Scientist: A glycine sits in one of the target's helices, leaving a gap among bulky leucine and isoleucine neighbors. The target is an endonuclease domain-containing protein from Phenylobacterium sp., and the binder is a nanobody.

Target sequence: MTEPEVMLWSRLRRRLPDEPVFRRQHPVGVYILDFFCPTARLAVEIDGHLHGEDAQRAHDERRDRWLVSQSLVVQRITASSVFEDVDEIADGLRILAASLAGQKP

Starting nanobody: QVQLQESGGGLVQAGGSLRLSCAASGSIAGFRIYTWYRQAPGKQREWVATMTNKGLIFYASSVEGRFTLSRDNAKNTVYLQMNSLKPEDTAVYYCNLANRKGSYWGQGTQVTVSS

Here is the predicted structure of the unmutated complex.
Amino acid sequence: MTEPEVMLWSRLRRRLPDEPVFRRQHPVGVYILDFFCPTARLAVEIDGHLHGEDAQRAHDERRDRWLVSQSLVVQRITASSVFEDVDEIADGLRILAASLAGQKP
Amino acid sequence: QVQLQESGGGLVQAGGSLRLSCAASGSIAGFRIYTWYRQAPGKQREWVATMTNKGLIFYASSVEGRFTLSRDNAKNTVYLQMNSLKPEDTAVYYCNLANRKGSYWGQGTQVTVSS
């Protein structure tokens, strides 16, 4: 795992009562997701590349479209935002996951 | 009990813009999450964008760079600015505000993007 992945996992791995649970390095089809919350169907990807790399952006868009076709919500998080405030990212992801889990059909 | 009402939908040509509003009957400052969803005919409800109470914003990849979520606590209103609209954005858009104990939904506003 990369450094920002280690930082974020250290916050997400905590299991709290009645809170959605995250897994790391979760396989879906031919892809491996950095993090995944099953009850929210939330995929989280830490992205280390910058805007402006067209080939990488196109690949990521194709991957995201496929994941959405599998009823997953895909959230990309930049490595820089993790370094800036990992606790805010983790809190936000937990809140998002709880909201999505409450809204499942 | 807070009631939510969406507005700002309508018919627009591809490439155009709309701003959706979600007006609340009471304070929105106490919620933890402020979300827009959309649902096209015959499809499952799709998550669009979410803001936390601290202002961190998450977007679905299909709308990132085109849509901007914001709120004005003084006006008890949540907004979704939608730019560079595509026919695929055609849907009923719903506002959802939630805390740990429950959530509140508006009745939705129709957005139709013609090619």

Numbering each chain sequentially, with no antibody scheme, how do they meet?

Colleague: The complexes are models, so every binding outcome drawn from them is a prediction. That glycine is target Gly92. The binder's Phe58, in CDR2, lies against it and against target Gln75, Ile77, Leu93 and Leu96. The binder's framework Trp47 covers target Val73, Leu96 and Leu100, while CDR1 meets target Ile95.

Scientist: What happens with binder Arg32 to Met, in CDR1?

Colleague: The substitution is predicted to be tolerated, with no real gain. Both side chains rest on target Ile95, suggesting that methionine can stand in for arginine's hydrocarbon stem. The binder shifts and trades some contacts elsewhere. The parent sequence, meaning the best design so far, stays unchanged.

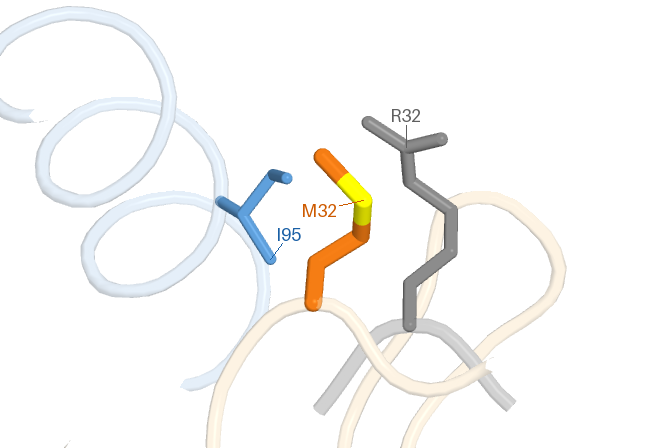
Binder Arg32 to Met beside target Ile95, with the old side chain gray, the new one orange and the target blue. Dashes in these pictures mark polar contacts in a single prediction; the description keeps to bonds found in a majority of the models.

Scientist: And Tyr34 to Trp in the binder's CDR1, with Gly102 to Thr and Ser103 to Gln in its CDR3?

Colleague: Together they are predicted to improve binding. Binder Ser103 only grazes the target, whereas the longer glutamine hydrogen-bonds to target Ser99. Positions 34 and 102 make no lasting contact before or after. The binder also moves, so its Arg32 forms a salt bridge with target Asp91 and its Thr52 hydrogen-bonds to target Glu88. No single substitution can take the credit, and all three enter the parent sequence.

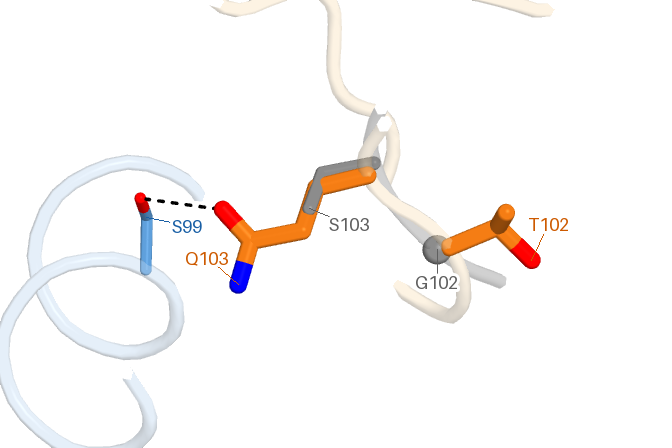
Binder Ser103 to Gln and Gly102 to Thr near target Ser99, with the old binder laid onto the new pose.

Scientist: What about Ile33 to Leu in CDR1, with Asn53 to Phe and Lys54 to Glu in CDR2?

Colleague: This mutant is expected to be a weaker binder, and it is dropped. Leucine keeps isoleucine's contacts with target Ile95 and Leu96, but binder positions 52, 53 and 54 lose their hydrogen bonds to target Glu88. Lysine's salt bridge to target Asp85 also goes, and the new glutamate sits near Glu88, so charge repulsion plausibly contributes.

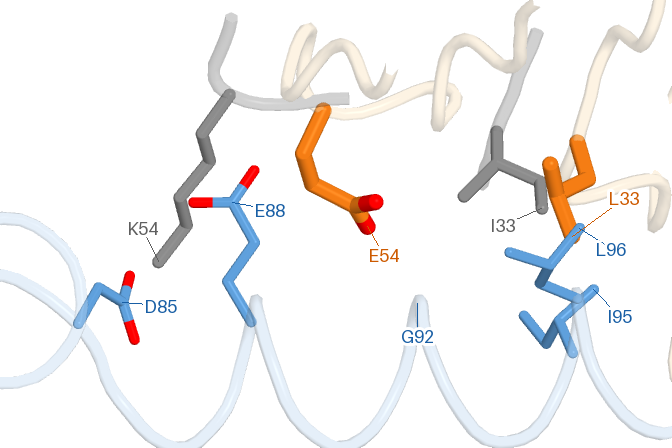
Binder Ile33 to Leu and Lys54 to Glu, with target Asp85, Glu88, Ile95 and Leu96.

Scientist: How does binder Asn99 to Ile, in CDR3, fare?

Colleague: It is predicted to be severely damaging, so asparagine stays. Asn99 only brushes target Ile95, and the mutant has no reliable bound arrangement to inspect. A larger, wholly nonpolar side chain may disturb the loop, but the contacts don't establish that.

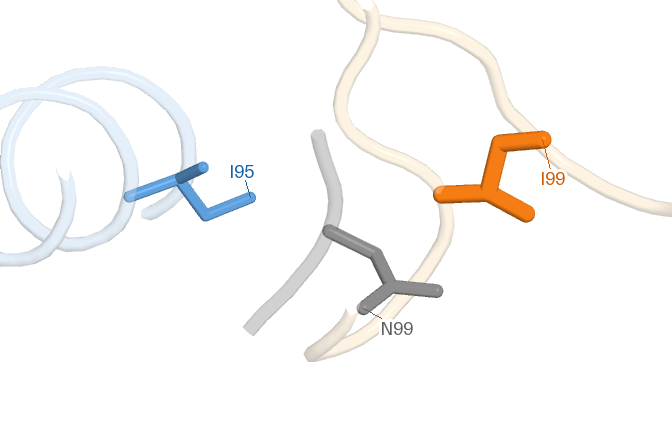
Binder Asn99 to Ile near target Ile95, with the mutant laid onto the parent's pose.

Scientist: What does binder Phe31 to Ile do in CDR1?

Colleague: It is predicted to be harmless, without benefit, and is not kept. Neither side chain touches the target consistently, which may explain the indifference, though a little contact is lost elsewhere.

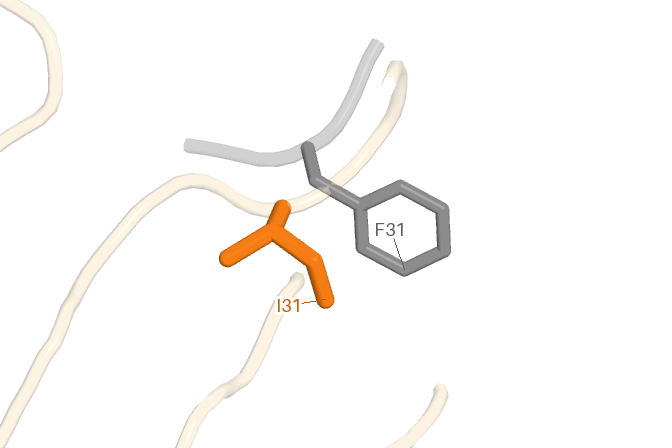
Binder Phe31 to Ile, with no target residue close enough to draw.

Scientist: And binder Ala98 to Thr, in CDR3?

Colleague: That is predicted to impair binding greatly, so alanine remains. It makes only glancing contact with target Ile95, and with threonine the binder cannot be placed confidently. Perhaps there is no room for a branched side chain, though that is an inference.

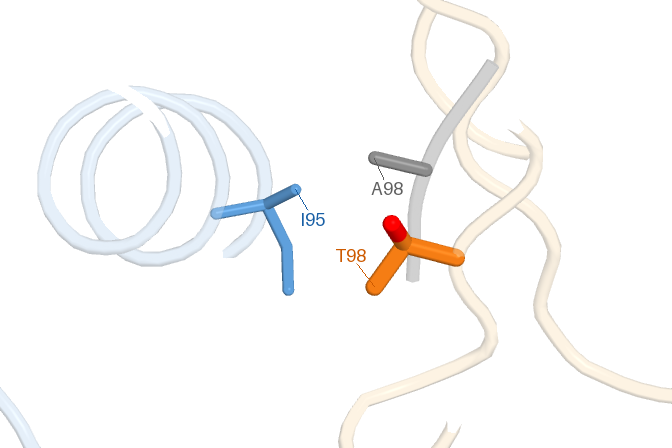
Binder Ala98 to Thr beside target Ile95.

Scientist: Suppose the binder combines Phe31 to Ile, Asn53 to Asp and Asn99 to Thr.

Colleague: The combination is predicted to be harmful, and the parent sequence stands. Binder positions 52, 53 and 54 again lose their hydrogen bonds to target Glu88, and position 99 loses its light touch on target Ile95. A new hydrogen bond from binder Tyr37 to target Gln103 apparently fails to compensate. The blame can't be assigned to any one substitution.

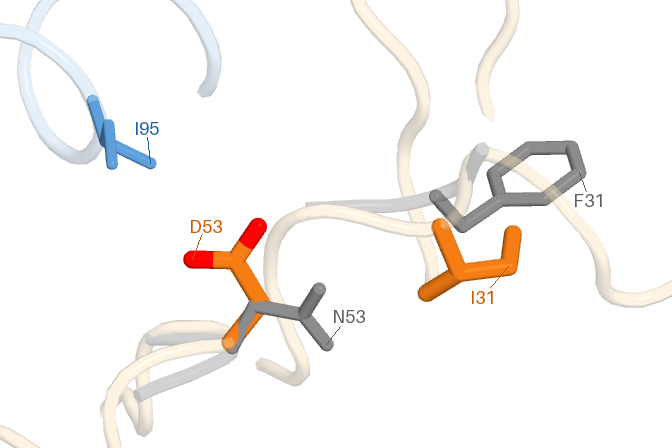
Binder Asn53 to Asp and Phe31 to Ile with target Ile95, the old binder laid onto the new pose.

Scientist: What if binder Asn53 to Asp comes with Ile33 to Ser?

Colleague: That pair is predicted to be advantageous, and both join the parent sequence. Ile33 lies against target Ile95 and Leu96, while the smaller serine just skims Ile95 and Ser99. Position 53 exchanges its backbone hydrogen bond to target Glu88 for a faint contact with Ile95. These thinner contacts don't explain the gain, but an accompanying shift might: binder Trp47 regains target Leu100, and binder Arg32 switches its salt bridge from target Asp91 to Glu19.

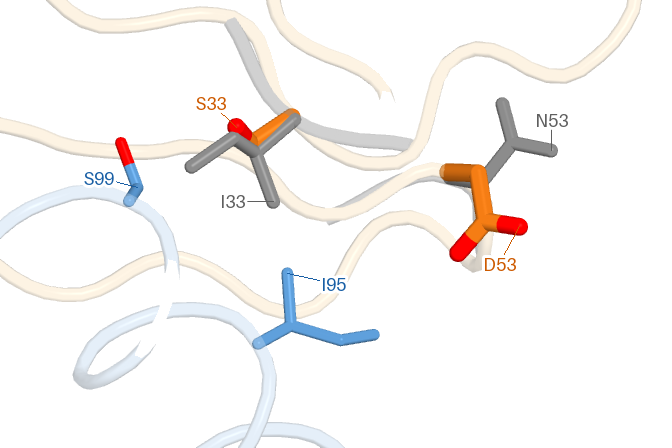
Binder Ile33 to Ser and Asn53 to Asp near target Ile95 and Ser99, with the old binder laid onto the new pose.

Scientist: Within CDR2, what about Thr50 to Ser, Leu56 to Asn and Tyr59 to Leu?

Colleague: This mutant is expected to be a far weaker binder and is discarded. Serine hardly reaches target Leu96, which threonine rests against, and asparagine loses leucine's contact with target Ile89. Hydrogen bonds appear from binder Asn56 to target Glu88 and from the backbone at position 59 to target Gln75. They seemingly cannot replace the lost nonpolar packing and binder Arg32's broken salt bridge.

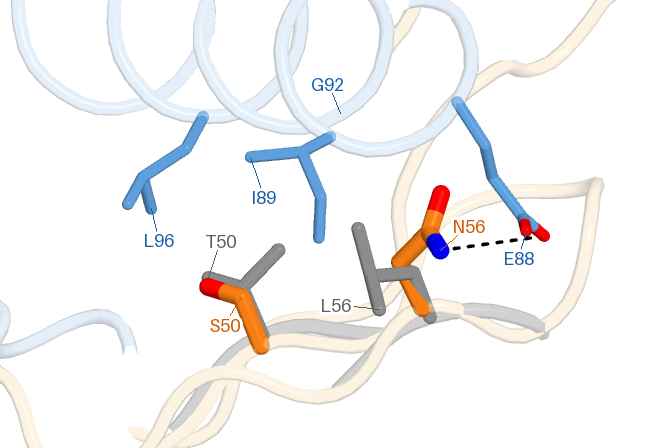
Binder Leu56 to Asn and Thr50 to Ser, with target Glu88, Ile89, Gly92 and Leu96.

Scientist: And binder Phe58 to Asp with Tyr59 to Phe?

Colleague: They are predicted to be very harmful, and neither is kept. In the parent sequence, Phe58 covers target Gln75, Gly92, Leu93 and Leu96, while Tyr59 merely grazes Gln75. No dependable complex emerges for the mutant. Burying a charge on that largely nonpolar patch is probably costly.

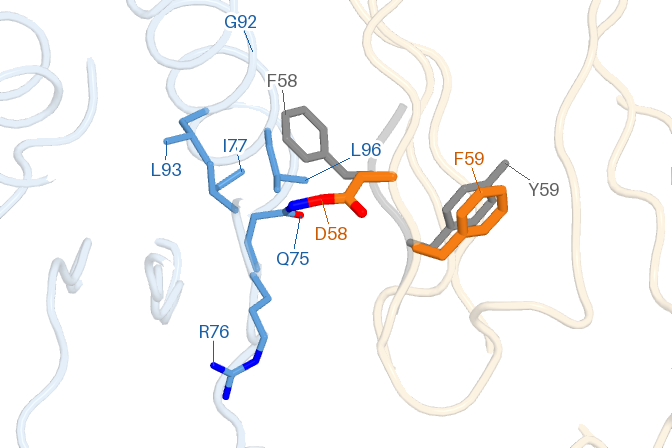
Binder Phe58 to Asp and Tyr59 to Phe, with target Gln75, Gly92, Leu93 and Leu96.

Scientist: How about binder Ser33 to Gly, Lys54 to Ile and Phe58 to Ile?

Colleague: These are predicted to impair binding sharply, leaving the parent sequence as it is. The mutant's placement is uncertain. Ser33 and Lys54 have only marginal contacts to lose, so I suspect the missing ring over target Gly92, although this mutant doesn't isolate it.

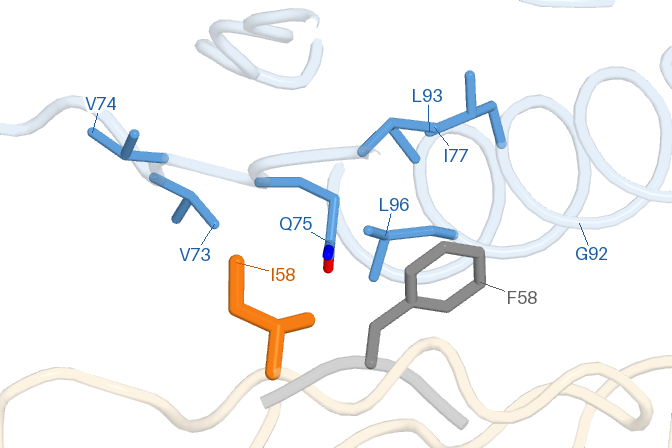
Binder Phe58 to Ile among target Val73, Gln75, Ile77, Gly92, Leu93 and Leu96.

Scientist: What does binder Phe58 to Val do alone?

Colleague: Even alone, it is predicted to be highly damaging, so phenylalanine stays. No convincing bound position remains. Being nonpolar is evidently not enough: a broad, flat ring can presumably fill the space over target Gly92, which has no side chain, while valine falls short.

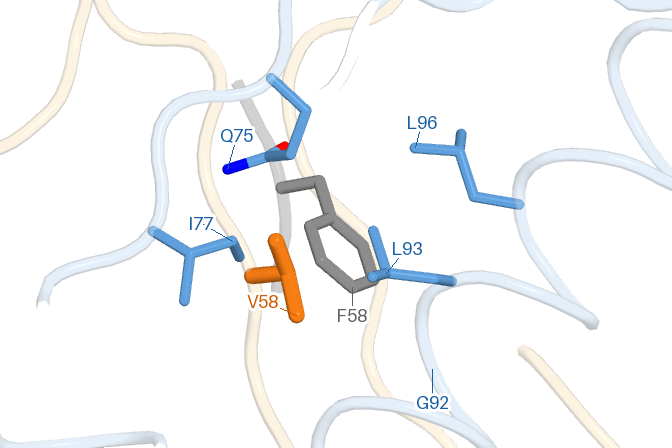
Binder Phe58 to Val, with target Gln75, Ile77, Gly92, Leu93 and Leu96.

Scientist: And binder Asn99 to Thr by itself?

Colleague: It is predicted to be helpful and becomes part of the parent sequence. Neither residue holds a steady target contact, so the effect looks indirect. Binder Arg32 returns from target Glu19 to Asp91, although binder Asp53 also comes near that negative charge. Threonine, smaller and more polar than isoleucine, may suit the loop better. Both Thr99 and Asp53 appear in an earlier losing mutant, so a combination's result need not hold for its parts.

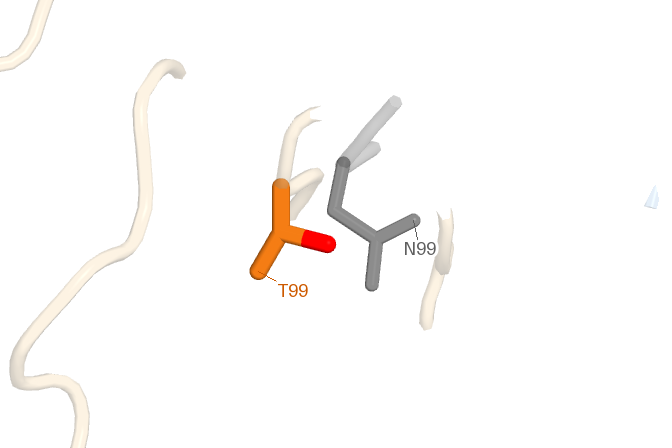
Binder Asn99 to Thr, with no target residue near enough to show.

Scientist: What follows from Thr50 to Tyr, Thr52 to Ser and Tyr59 to Phe in CDR2?

Colleague: The result is expected to be a much weaker binder, and it is set aside. Tyrosine at 50 reaches target Gly92, Ile95 and Leu96, where threonine only brushes Leu96. However, position 52 loses target Ile95, position 59 loses the backbone hydrogen bond it now has with target Gln75, and binder Arg32 loses its salt bridge. The added bulk may displace its neighbors.

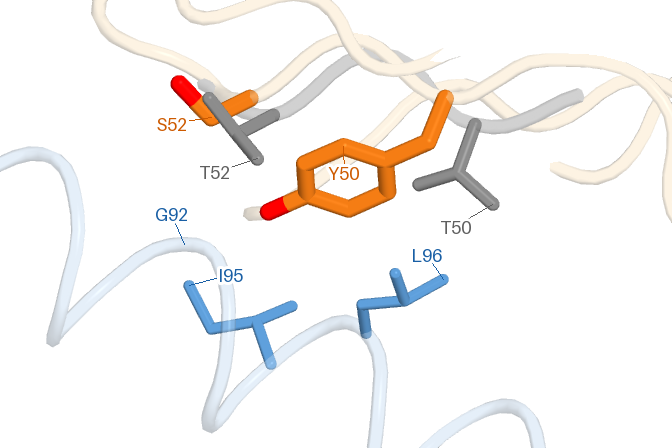
Binder Thr50 to Tyr and Thr52 to Ser, with target Gly92, Ile95 and Leu96.

Scientist: What about binder Arg32 to Gly, Phe58 to Thr and Gln103 to Thr?

Colleague: That set is predicted to be severely harmful and is not carried forward. It removes the side chains that pair with target Asp91, cover target Gly92 and hydrogen-bond to the backbone of target Gly102. The mutant gives no trustworthy complex, and the valine result suggests that losing the ring could be enough.

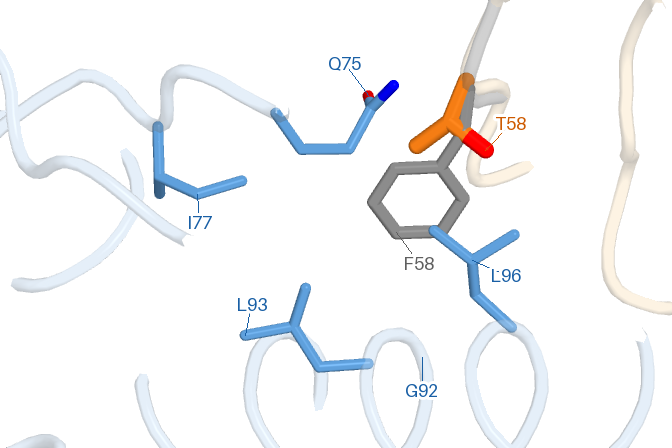
Binder Phe58 to Thr near target Gln75, Gly92, Leu93 and Leu96, with the mutant laid onto the parent's pose.

Scientist: And binder Phe58 to Ile with Tyr59 to Val?

Colleague: The pair is predicted to impair binding greatly, so both aromatic residues remain. Isoleucine still meets target Gln75, Gly92 and Leu96 but misses Leu93, and position 59 loses its backbone hydrogen bond to Gln75. Binder Leu56 also leaves target Ile89, suggesting a poorer fit along CDR2.

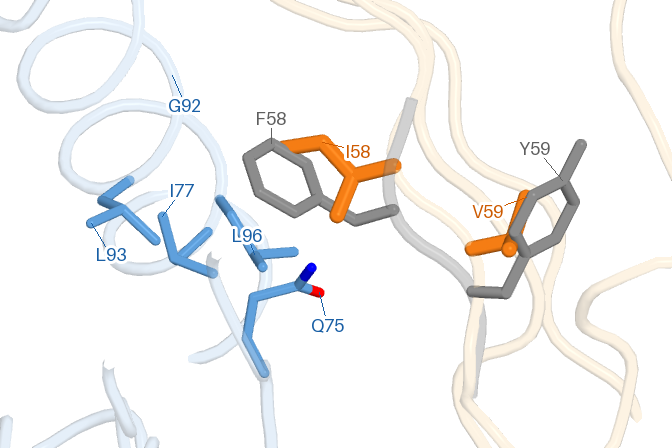
Binder Phe58 to Ile and Tyr59 to Val, with target Gln75, Gly92, Leu93 and Leu96.

Scientist: What happens with binder Gln103 to Ser, restoring the starting residue?

Colleague: The reversal is predicted to be tolerated, though glutamine is retained. The hydrogen bond to the backbone of target Gly102 disappears with nothing in its place, so it probably contributes little here.

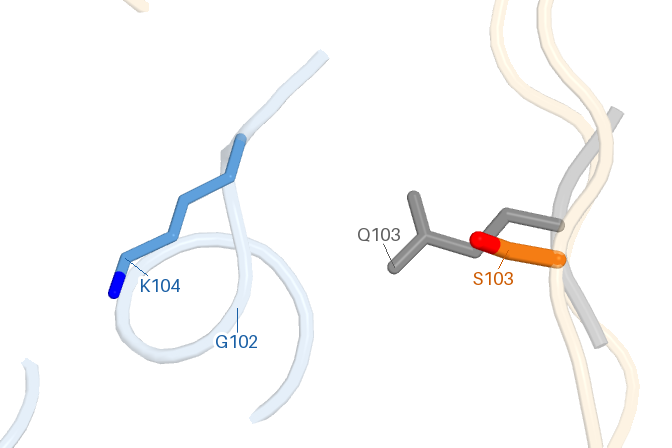
Binder Gln103 to Ser near target Gly102 and Lys104.

Scientist: And binder Lys54 to Ser?

Colleague: It is predicted to leave binding about the same, and lysine stays. Lysine now scarcely touches target Glu88, while serine hydrogen-bonds to it. That bond may simply replace one with water.

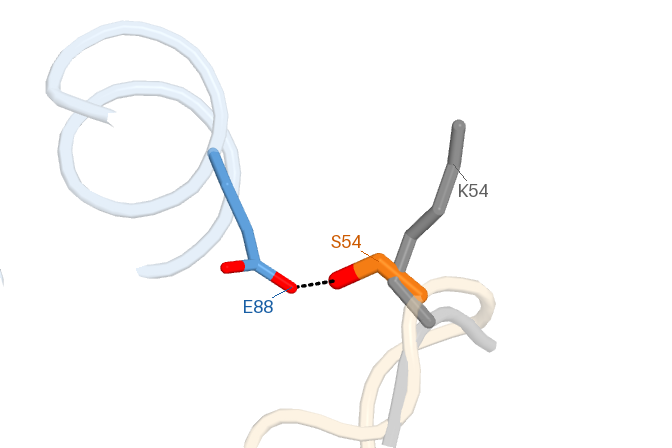
Binder Lys54 to Ser beside target Glu88.

Scientist: Which design comes out best overall?

Colleague: The one carrying Ile33 to Ser, Tyr34 to Trp, Asn53 to Asp, Asn99 to Thr, Gly102 to Thr and Ser103 to Gln. It is expected to be a far stronger binder than the starting nanobody, and its interface is modeled with confidence.

Final sequence: QVQLQESGGGLVQAGGSLRLSCAASGSIAGFRSWTWYRQAPGKQREWVATMTDKGLIFYASSVEGRFTLSRDNAKNTVYLQMNSLKPEDTAVYYCNLATRKTQYWGQGTQVTVSS

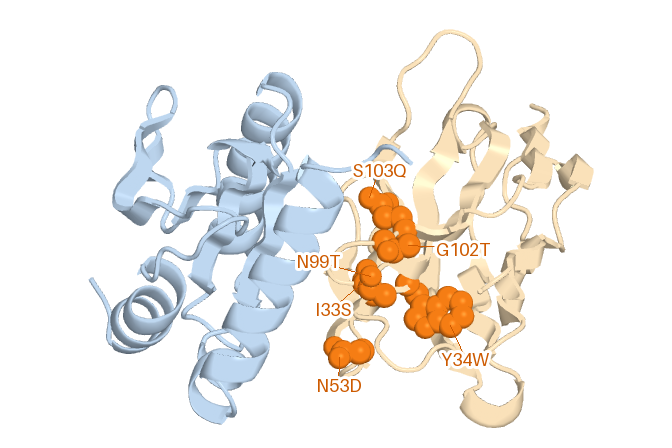
The final complex, with the target pale blue, the binder pale orange and side chains that differ from the start as orange spheres.

Scientist: So what does this target want from a binder?

Colleague: The predictions favor phenylalanine at binder position 58, over target Gly92, Leu93 and Leu96. Nonpolar contacts surround it, with binder Trp47 on target Val73, Leu96 and Leu100, binder Leu56 on target Ile89, and binder Thr52 on target Ile95. Binder Tyr59 adds a backbone hydrogen bond to target Gln75, and binder Arg32 pairs with target Asp91, though none of these supporting contacts is shown to be essential alone. In CDR3, the predictions favor a small alanine at 98 and a polar threonine at 99, while binder positions 31, 54 and 103 allow some variation.

They disfavor smaller, nonaromatic residues at 58, threonine at 98 and isoleucine at 99. Less certainly, because those substitutions come in groups, they also disfavor glutamate at 54 beside target Glu88 and trading CDR2's nonpolar packing for hydrogen bonds.